An arginine, followed immediately by a second, marks this site on an actinomycete protein containing a pyridoxamine 5'-phosphate oxidase N-terminal domain. The binder was an antibody Fv. All structures and binding outcomes here were predicted by computer, not measured.

Target: MARLTDEVRRLFDDKNFAVLSTVEPDGAPHSTVVWVKRDEDDLLFALPRSRRKTANLYRDPRVSVAIFDPAGPYESVQVQGVAALQDDPDGTLIDELSHEYTGGPYPGFAGPNPEWVIARVTVEKVFSPWPA

Starting Fv: VH: EVQLQQSGPELVKPGASVKISCKTSGYYFDDYFMYWVKQSLGKSLEWIGGNDVETDKKTYKQFFKGKATLTVDKSSSTAYMELRSLTSEDSAVYYCARALSDPILAMLFWGQGTSVTVSS VL: DIVMTQSQKFMSTSVGDRVSVTCKSSQNVYLNLAWYQQKPGQSPKALIYSASTRQSGVPDHFTGSGSGTDFTLTISNVQSADLAEYFCQQYNSAPMTFGGGTKLEIK

Predicted starting complex, target first:
């Protein structure tokens, strides 16, 4: 299991947008921009159960995550790892992330609210521009 | 390119029903929420409701429960709204719109609109 | 339901001017606010989401600001192509609601 250095941790903690890549049935990458929470050396993503990326992870847990600060985009980080999926029926993670990124609650609770899943990524490799 | 192409204008009699289509392209149809909006003459915009396309789970504004029925056909990437028991108050332009993303529910992609005119 | 109020229904201006369209919500909507432009005979087009984030392709003379209950769309250096109606919309909670609109007229 890889440890995240302080510089990498700050990049994930600073409310930057992450690109989450998953594996399609034919092996092609599928990438979307997502919010991320760091939990020690793990990365957490709030995903609706019904989305393509979530179906991909149930079949093939391999992920790649890219993240950068738009103010310095060339100093980007890539992480590779595997996802474990857990139901989050109360949407606690998406609501927490909504407060962090937008300053307010997740607005979908009072509307078309999907079944939420947490993808916990155990980090296996970190590629960063900074010394370890 | 994301495109939402709606069916053409409808001129209908009171008491009839109409079904408006919204054919989508340029994205995975089942990855996003779909919304429907009414714009009455005099320019107010009113949210009717929405679908989670993958599950076909629906949410309606209370006033539109019983008036509108939202459905999807995943095989043709098409969303539908049926309006029943039409009256002159249903005369409006109706739009389909797609949310930006799962956490950001702003309506960033709009169809061209479908005019419905109810006349006696 | 959250009521969105645009107190000015009409605004008349000249090319090159700076105008501000205001929007007030009856409840805290945090940053869950969007602005739409609707030109005559066209569907609405998104300008701003998350109160201040410009959608790709929107000219930088459109600026969104505010949070909570008070929001402003600022159009600096108004162009003739900015002749349109502007709507705010909250997506904080269902039912999602729109302001009544502000028509911008170019002299």
């Amino acid at each position: 299991m890889a440890r995240l250095t302080d510089e990498v941790r700050r990049l994930f903690d600073d409310k930057n947008f992450a690109v989450l890549s998953t594996v399609e049935p034919d092996g092609a990458p599928h990438s979307t921009v997502v919010w991320v929470k760091r939990d020690e050396d793990d990365l957490l993503f709030a995903l609706p159960r019904s989305r393509r990326k979530t179906a991909n992870l149930y079949r093939d847990p391999r992920v790649s995550v890219a993240i950068f600060d738009p103010a310095g985009p060339y100093e980007s980080v890539q992480v590779q790892g595997v996802a474990a999926l857990q139901d989050d029926p109360d949407g606690t993670l998406i609501d927490e992330l909504s407060h962090e990124y937008t300053g307010g609650p997740y607005p979908g609770f009072a509307g078309p609210n999907p079944e939420w899943v947490i993808a916990r990524v155990t980090v296996e490799k970190v590629f960063s521009p900074w010394p370890a | 390119e994301v495109q939402l192409q709606q069916s053409g204008p409808e001129l209908v009699k009171p008491g009839a029903s109409v079904k408006i289509s919204c054919k989508t392209s340029g994205y995975y149809f089942d990855d996003y929420f779909m919304y429907w909006v009414k714009q009455s003459l005099g320019k107010s915009l009113e949210w009717i409701g929405g679908n989670d396309v993958e599950t076909d789970k629906k949410t309606y504004k209370q006033f539109f429960k019983g008036k509108a029925t939202l459905t999807v056909d995943k095989s043709s990437s098409t969303a539908y709204m049926e309006l029943r028991s039409l009256t002159s108050e249903d005369s409006a332009v109706y739009y389909c719109a797609r949310a930006l993303s799962d956490p950001i529910l702003a309506m960033l992609f709009w169809g061209q609109g479908t005019s419905v005119t109810v006349s006696s | 339901d959250i009521v969105m109020t645009q107190s000015q229904k009409f605004m008349s201006t000249s090319v090159g001017d700076r105008v501000s369209v205001t929007c007030k919500s009856s409840q805290n909507v945090y940053l869950n606010l969007a602005w739409y432009q609707q030109k005559p005979g066209q569907s609405p087009k998104a300008l701003i989401y998350s109160a201040s984030t410009r959608q790709s392709g929107v000219p930088d003379h459109f600026t969104g600001s505010g949070s909570g209950t008070d929001f402003t769309l600022t159009i600096s250096n108004v162009q003739s192509a900015d002749l349109a109606e502007y709507f705010c919309q909250q997506y904080n909670s269902a039912p999602m609601t729109f302001g009544g609109g502000t028509k911008l007229e170019i002299k």

H: and L: mark heavy- and light-chain residues, numbered sequentially along each chain; unprefixed residues are the target's. Each variant was built on and compared with the incumbent, the best design so far.

## Variant 1: H:59 and H:102

H:Thr59, against Gly111, was changed to Tyr, and H:Asp102, which touched Pro48 and salt-bridged Arg51, to Glu. Predicted binding was about level with the incumbent's, so neither was kept. The glutamate retained the bridge and the tyrosine reached Phe109, Ala110 and Pro112, but H:Lys57 lost its hydrogen bond to the Asn113 backbone. Gains and losses may have cancelled.

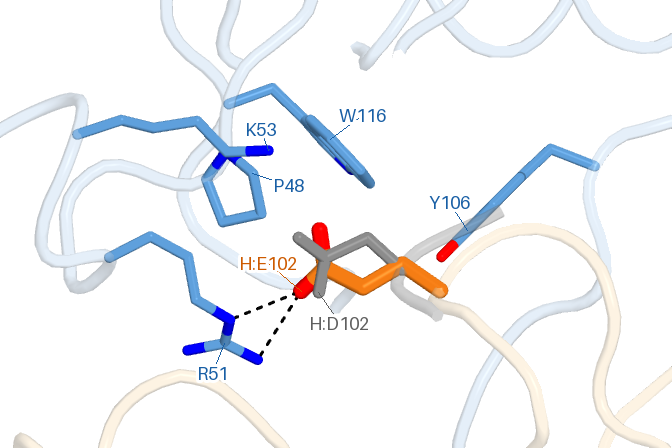
H:Asp102 to Glu near Pro48, Arg51 and Tyr106, with the old side chain gray, the new orange and target residues blue. Here and below, any dashes link polar atoms that lie close in one sampled model; the description keeps to bonds found in a majority of the models.

## Variant 2: H:33 and L:30

H:Phe33 lay against Pro112 and Pro114, and L:Tyr30 against Gly103, Gly104 and Pro105; both became Leu. Incorporating the pair reduced predicted affinity, and it was dropped. No reliable pose emerged, leaving the cause uncertain.

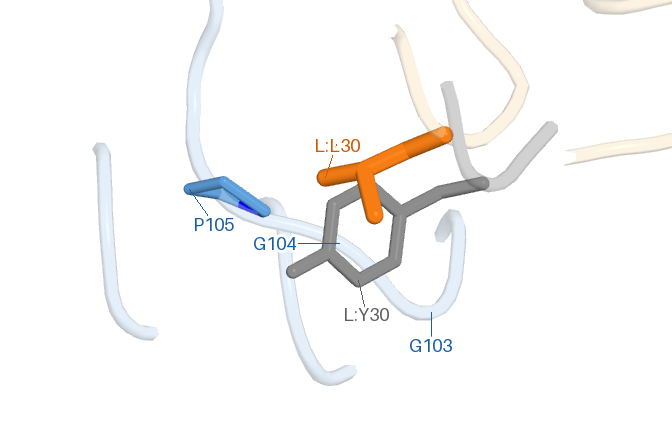
L:Tyr30 to Leu beside Gly103, Gly104 and Pro105.

## Variant 3: L:49 and L:94

Framework residue L:Tyr49, without a lasting contact, became Trp, and L:Ala94, touching Ala110, became Phe. Computed binding was tighter, making this the incumbent. The tryptophan reached Phe17, while the phenylalanine spread over Pro107, Ala110, Gly111 and Pro112. Either ring, or both, may have helped by burying nonpolar surface.

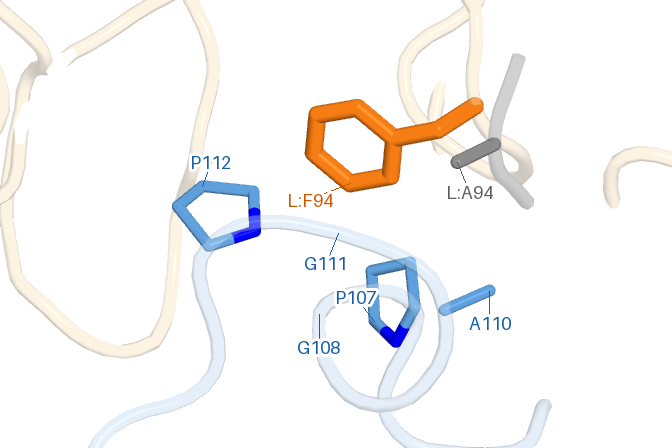
L:Ala94 to Phe near Pro107, Ala110, Gly111 and Pro112.

## Variant 4: H:103

H:Pro103, resting on Trp35 from the third heavy-chain loop, was changed to Glu. The prediction was a large improvement on the incumbent, and the substitution was carried forward. The glutamate still touched Trp35 and hydrogen-bonded to its backbone. That bond, which proline's side chain cannot make, probably contributed, as might greater freedom in the loop.

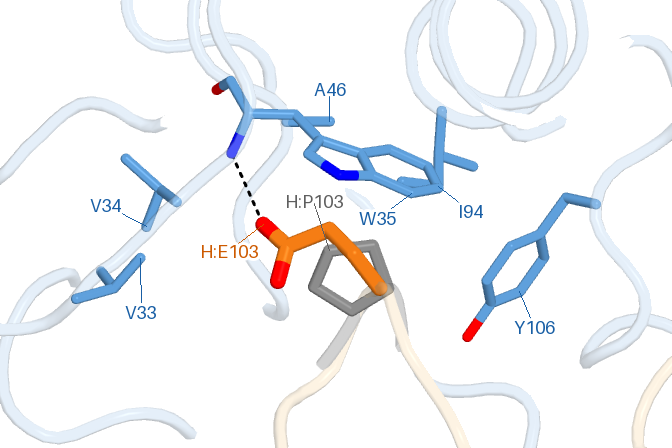
H:Pro103 to Glu near Val34, Trp35 and Ile94.

## Variant 5: L:31 and L:32

L:Leu31, against Thr102, became Met, and L:Asn32, grazing Thr102 and Pro107, became Trp. Together they sharply reduced predicted affinity and were discarded. The methionine added Gly103, and the tryptophan touched Thr102, Gly104 and Pro107 and hydrogen-bonded to the Pro105 backbone. However, L:Tyr30 lost Gly103 and L:Trp49 lost Phe17, suggesting that the bulk displaced established contacts.

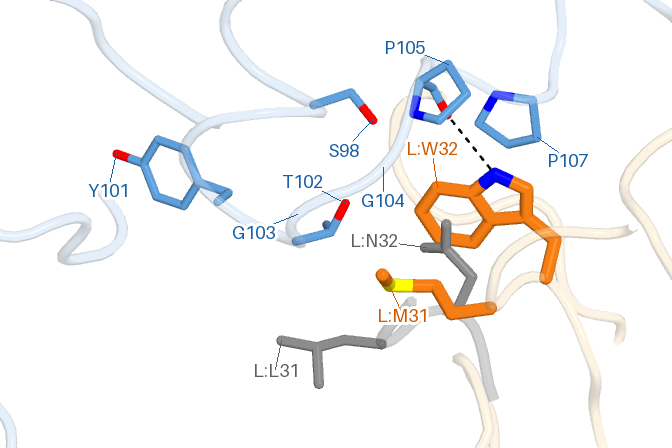
L:Asn32 to Trp and L:Leu31 to Met along Thr102, Gly103, Gly104, Pro105 and Pro107.

## Variant 6: H:28 and H:103

H:Tyr28, lying on His30 and Arg52, became Asp, and H:Glu103, bonded to the Trp35 backbone, became Phe. Computed binding was weaker, and the incumbent stayed. The aspartate hydrogen-bonded to His30 and salt-bridged Arg52; the phenylalanine contacted Val34, Trp35 and Ile94. Losing the backbone bond plausibly outweighed these gains, though removing the tyrosine ring may also have mattered.

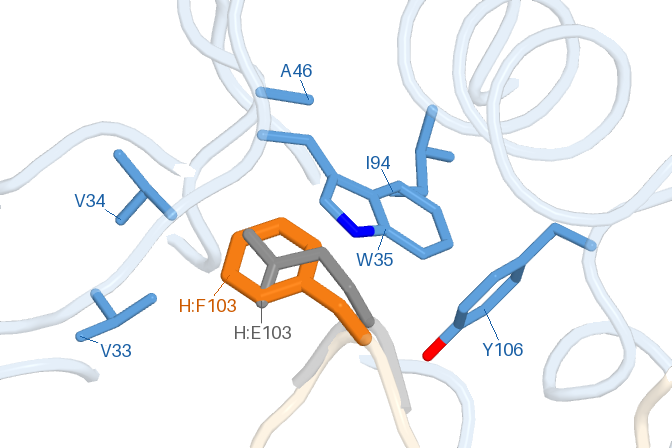
H:Glu103 to Phe near Val34, Trp35 and Ile94.

## Variant 7: H:33 and H:59

H:Phe33, on Pro112 and Pro114, became Tyr, and H:Thr59, by now hydrogen-bonded to the Gly111 backbone, became Asn. The pair was a predicted improvement and became the incumbent. The tyrosine kept only Pro112, and the asparagine reproduced the threonine's interactions, so the contacts did not explain the gain.

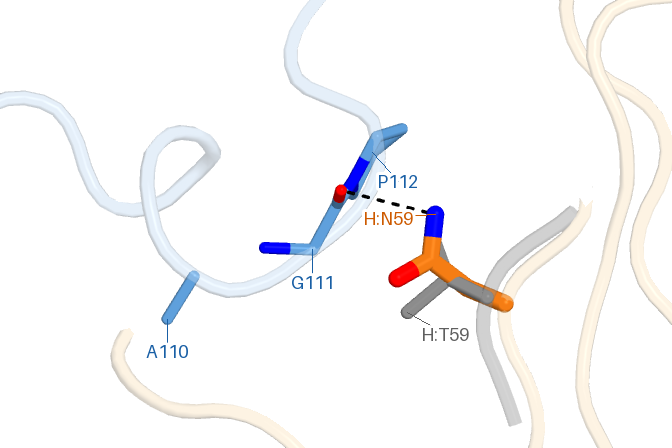
H:Thr59 to Asn beside Ala110, Gly111 and Pro112.

## Variant 8: H:30 and L:94

H:Asp30, salt-bridged to Arg52, became Asn, and L:Phe94, covering Ala110 through Pro112, became Arg. Incorporating both greatly reduced expected affinity, and neither was retained. The neutral amide only brushed Ser50, Arg51 and Arg52. The new arginine bonded to the Phe109 backbone but left Gly111 and Pro112. Losing either the charge pair or the aromatic cover could have been responsible.

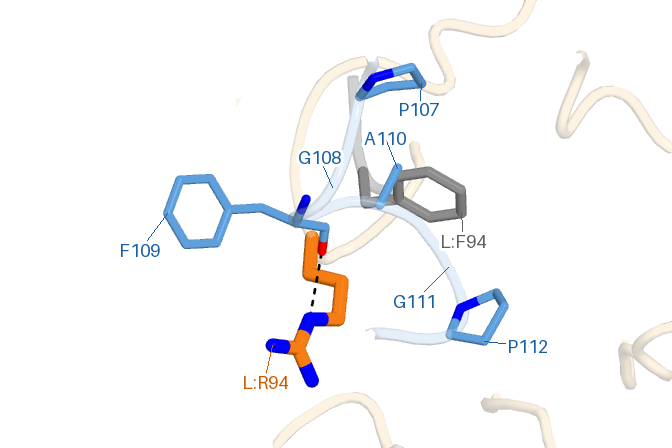
L:Phe94 to Arg near Phe109, Ala110, Gly111 and Pro112.

## Variant 9: H:52 and L:32

H:Asp52, which hydrogen-bonded to Ser50 and salt-bridged Arg51, and the lightly engaged L:Asn32 both became Ala. Computed binding was much weaker, so the incumbent stood. Neither alanine made substantial contact. H:Glu54 took up a bridge to Arg51, apparently without compensating. The aspartate was the likelier loss, though it was not tested alone.

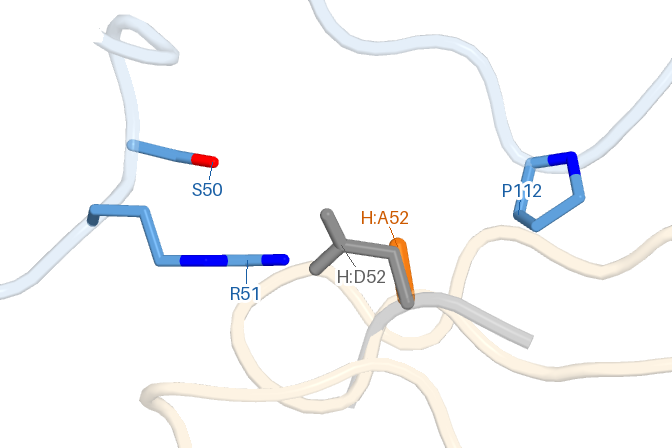
H:Asp52 to Ala near Ser50, Arg51 and Pro112.

## Variant 10: H:33 and H:102

H:Tyr33, on Pro112, reverted to Phe, and H:Asp102, touching Pro48 and bridging Arg51, became Ile. The prediction was a large regression, and both were rejected. The phenylalanine kept Pro112. The isoleucine contacted Pro48, Pro114 and Trp116 but could not pair with Arg51, and the H:Asp30–Arg52 and H:Asp52–Ser50 links also disappeared. Removing one charge probably unsettled the wider polar network.

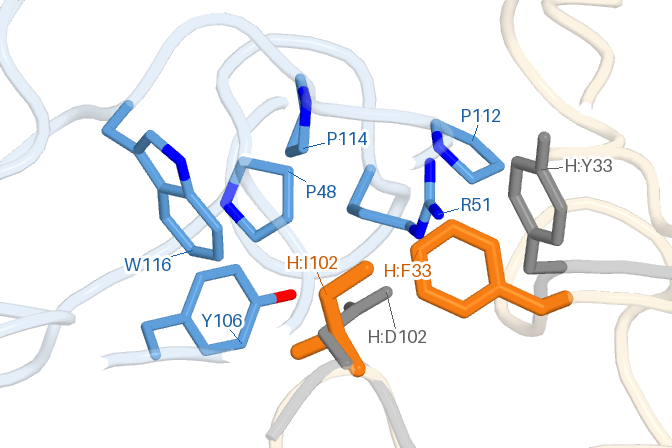
H:Asp102 to Ile and H:Tyr33 to Phe near Pro48, Arg51, Pro112 and Trp116.

## Variant 11: L:30

L:Tyr30, spanning Gly103 through Pro105, was changed to Asp. This alone greatly reduced predicted affinity and was not kept. The aspartate touched only Pro105, and contacts with Phe17 and Asn113 lapsed elsewhere. Glycines leave the backbone exposed, offering a surface that a flat ring probably covers better than a short, charged group.

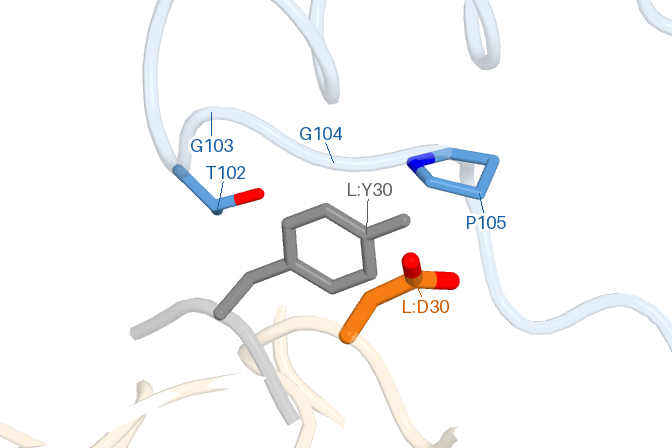
L:Tyr30 to Asp beside Gly103, Gly104 and Pro105.

## Variant 12: H:28 and H:104

H:Tyr28, on His30 and Arg52, became Trp, and H:Ile104, skimming Phe17 and Trp35, became Gly. Computed binding was far weaker, leaving the incumbent in place. The tryptophan kept both partners, while the glycine made no steady contact. Such modest changes hardly explained the drop; glycine may have loosened the loop carrying H:Asp102 and H:Glu103.

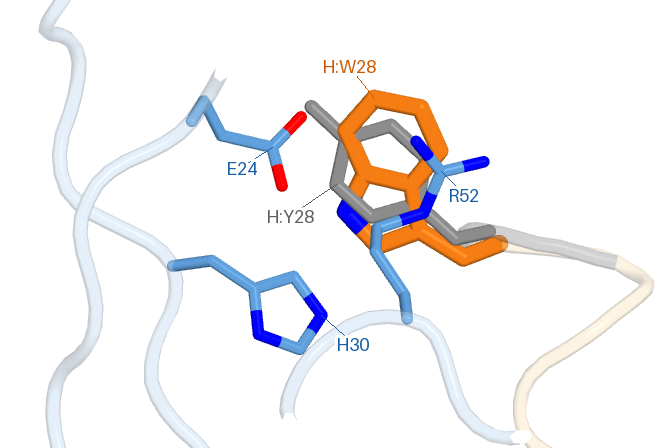
H:Tyr28 to Trp near Glu24, His30 and Arg52.

## Variant 13: H:31 and H:105

H:Asp31, hydrogen-bonded to His30 and through its backbone to Arg51, became Gly, and H:Leu105, against Pro107 and Pro112, became Phe. The pair was a predicted regression and was set aside. The phenylalanine added Tyr106 and Gly108, and the glycine kept the backbone bond. The His30 bond vanished, however, as did that between H:Asp52 and Ser50, perhaps costing more than the ring gained.

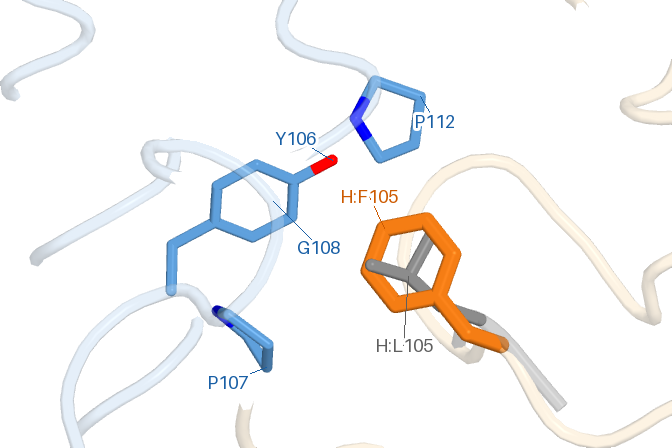
H:Leu105 to Phe near Tyr106, Pro107, Gly108 and Pro112.

## Variant 14: L:30

L:Tyr30, still across Gly103 through Pro105, was changed to Glu. Incorporating it reduced predicted affinity, and the tyrosine stayed. Like aspartate, glutamate touched only Pro105, and L:Leu31 lost Thr102. The extra length evidently could not replace the ring.

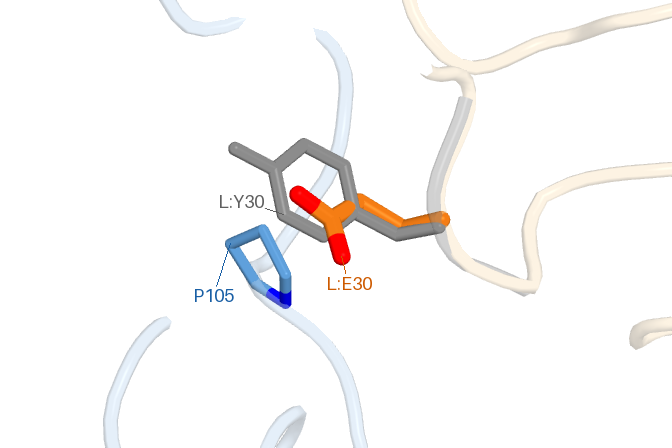
L:Tyr30 to Glu beside Pro105, with the old binder overlaid on the new pose.

## The resulting design

Variant 7 was the best overall, with a confidently modelled interface and far better predicted binding than the start. It carried H:Phe33 to Tyr, H:Thr59 to Asn, H:Pro103 to Glu, L:Tyr49 to Trp and L:Ala94 to Phe.

Final Fv: VH: EVQLQQSGPELVKPGASVKISCKTSGYYFDDYYMYWVKQSLGKSLEWIGGNDVETDKKNYKQFFKGKATLTVDKSSSTAYMELRSLTSEDSAVYYCARALSDEILAMLFWGQGTSVTVSS VL: DIVMTQSQKFMSTSVGDRVSVTCKSSQNVYLNLAWYQQKPGQSPKALIWSASTRQSGVPDHFTGSGSGTDFTLTISNVQSADLAEYFCQQYNSFPMTFGGGTKLEIK

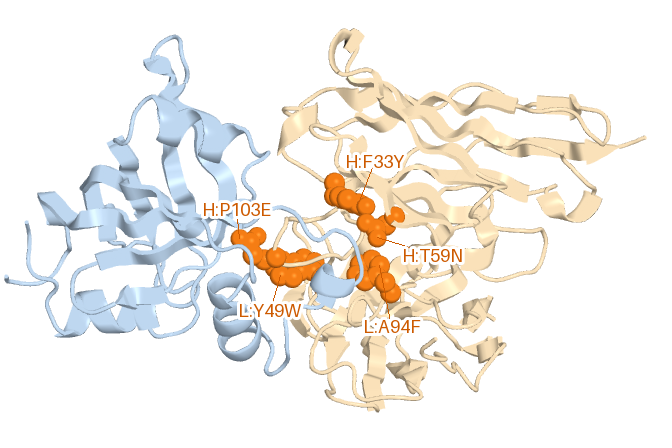
The final complex, target pale blue and binder pale orange, with side chains that differ from the start as orange spheres.

## What the target wants

The predictions favored carboxylates facing the arginines: H:Asp52 and H:Asp102 at Arg51, and H:Asp30 at Arg52. They also favored aromatic rings on the glycine- and proline-rich surface: L:Tyr30 over Gly103 through Pro105, and H:Tyr33 and L:Phe94 at Pro112. L:Trp49 covered Phe17, and H:Asn59 supplied a small polar partner for the Gly111 backbone.

The clearest single gain came from H:Glu103 beside Trp35, although its backbone hydrogen bond was not evident in the final model. The clearest thing to avoid was an acid at L:30. On the less certain evidence of paired substitutions, the predictions also disfavored neutralizing the arginines' partners, enlarging L:31 and L:32, and placing glycine at H:31 or H:104.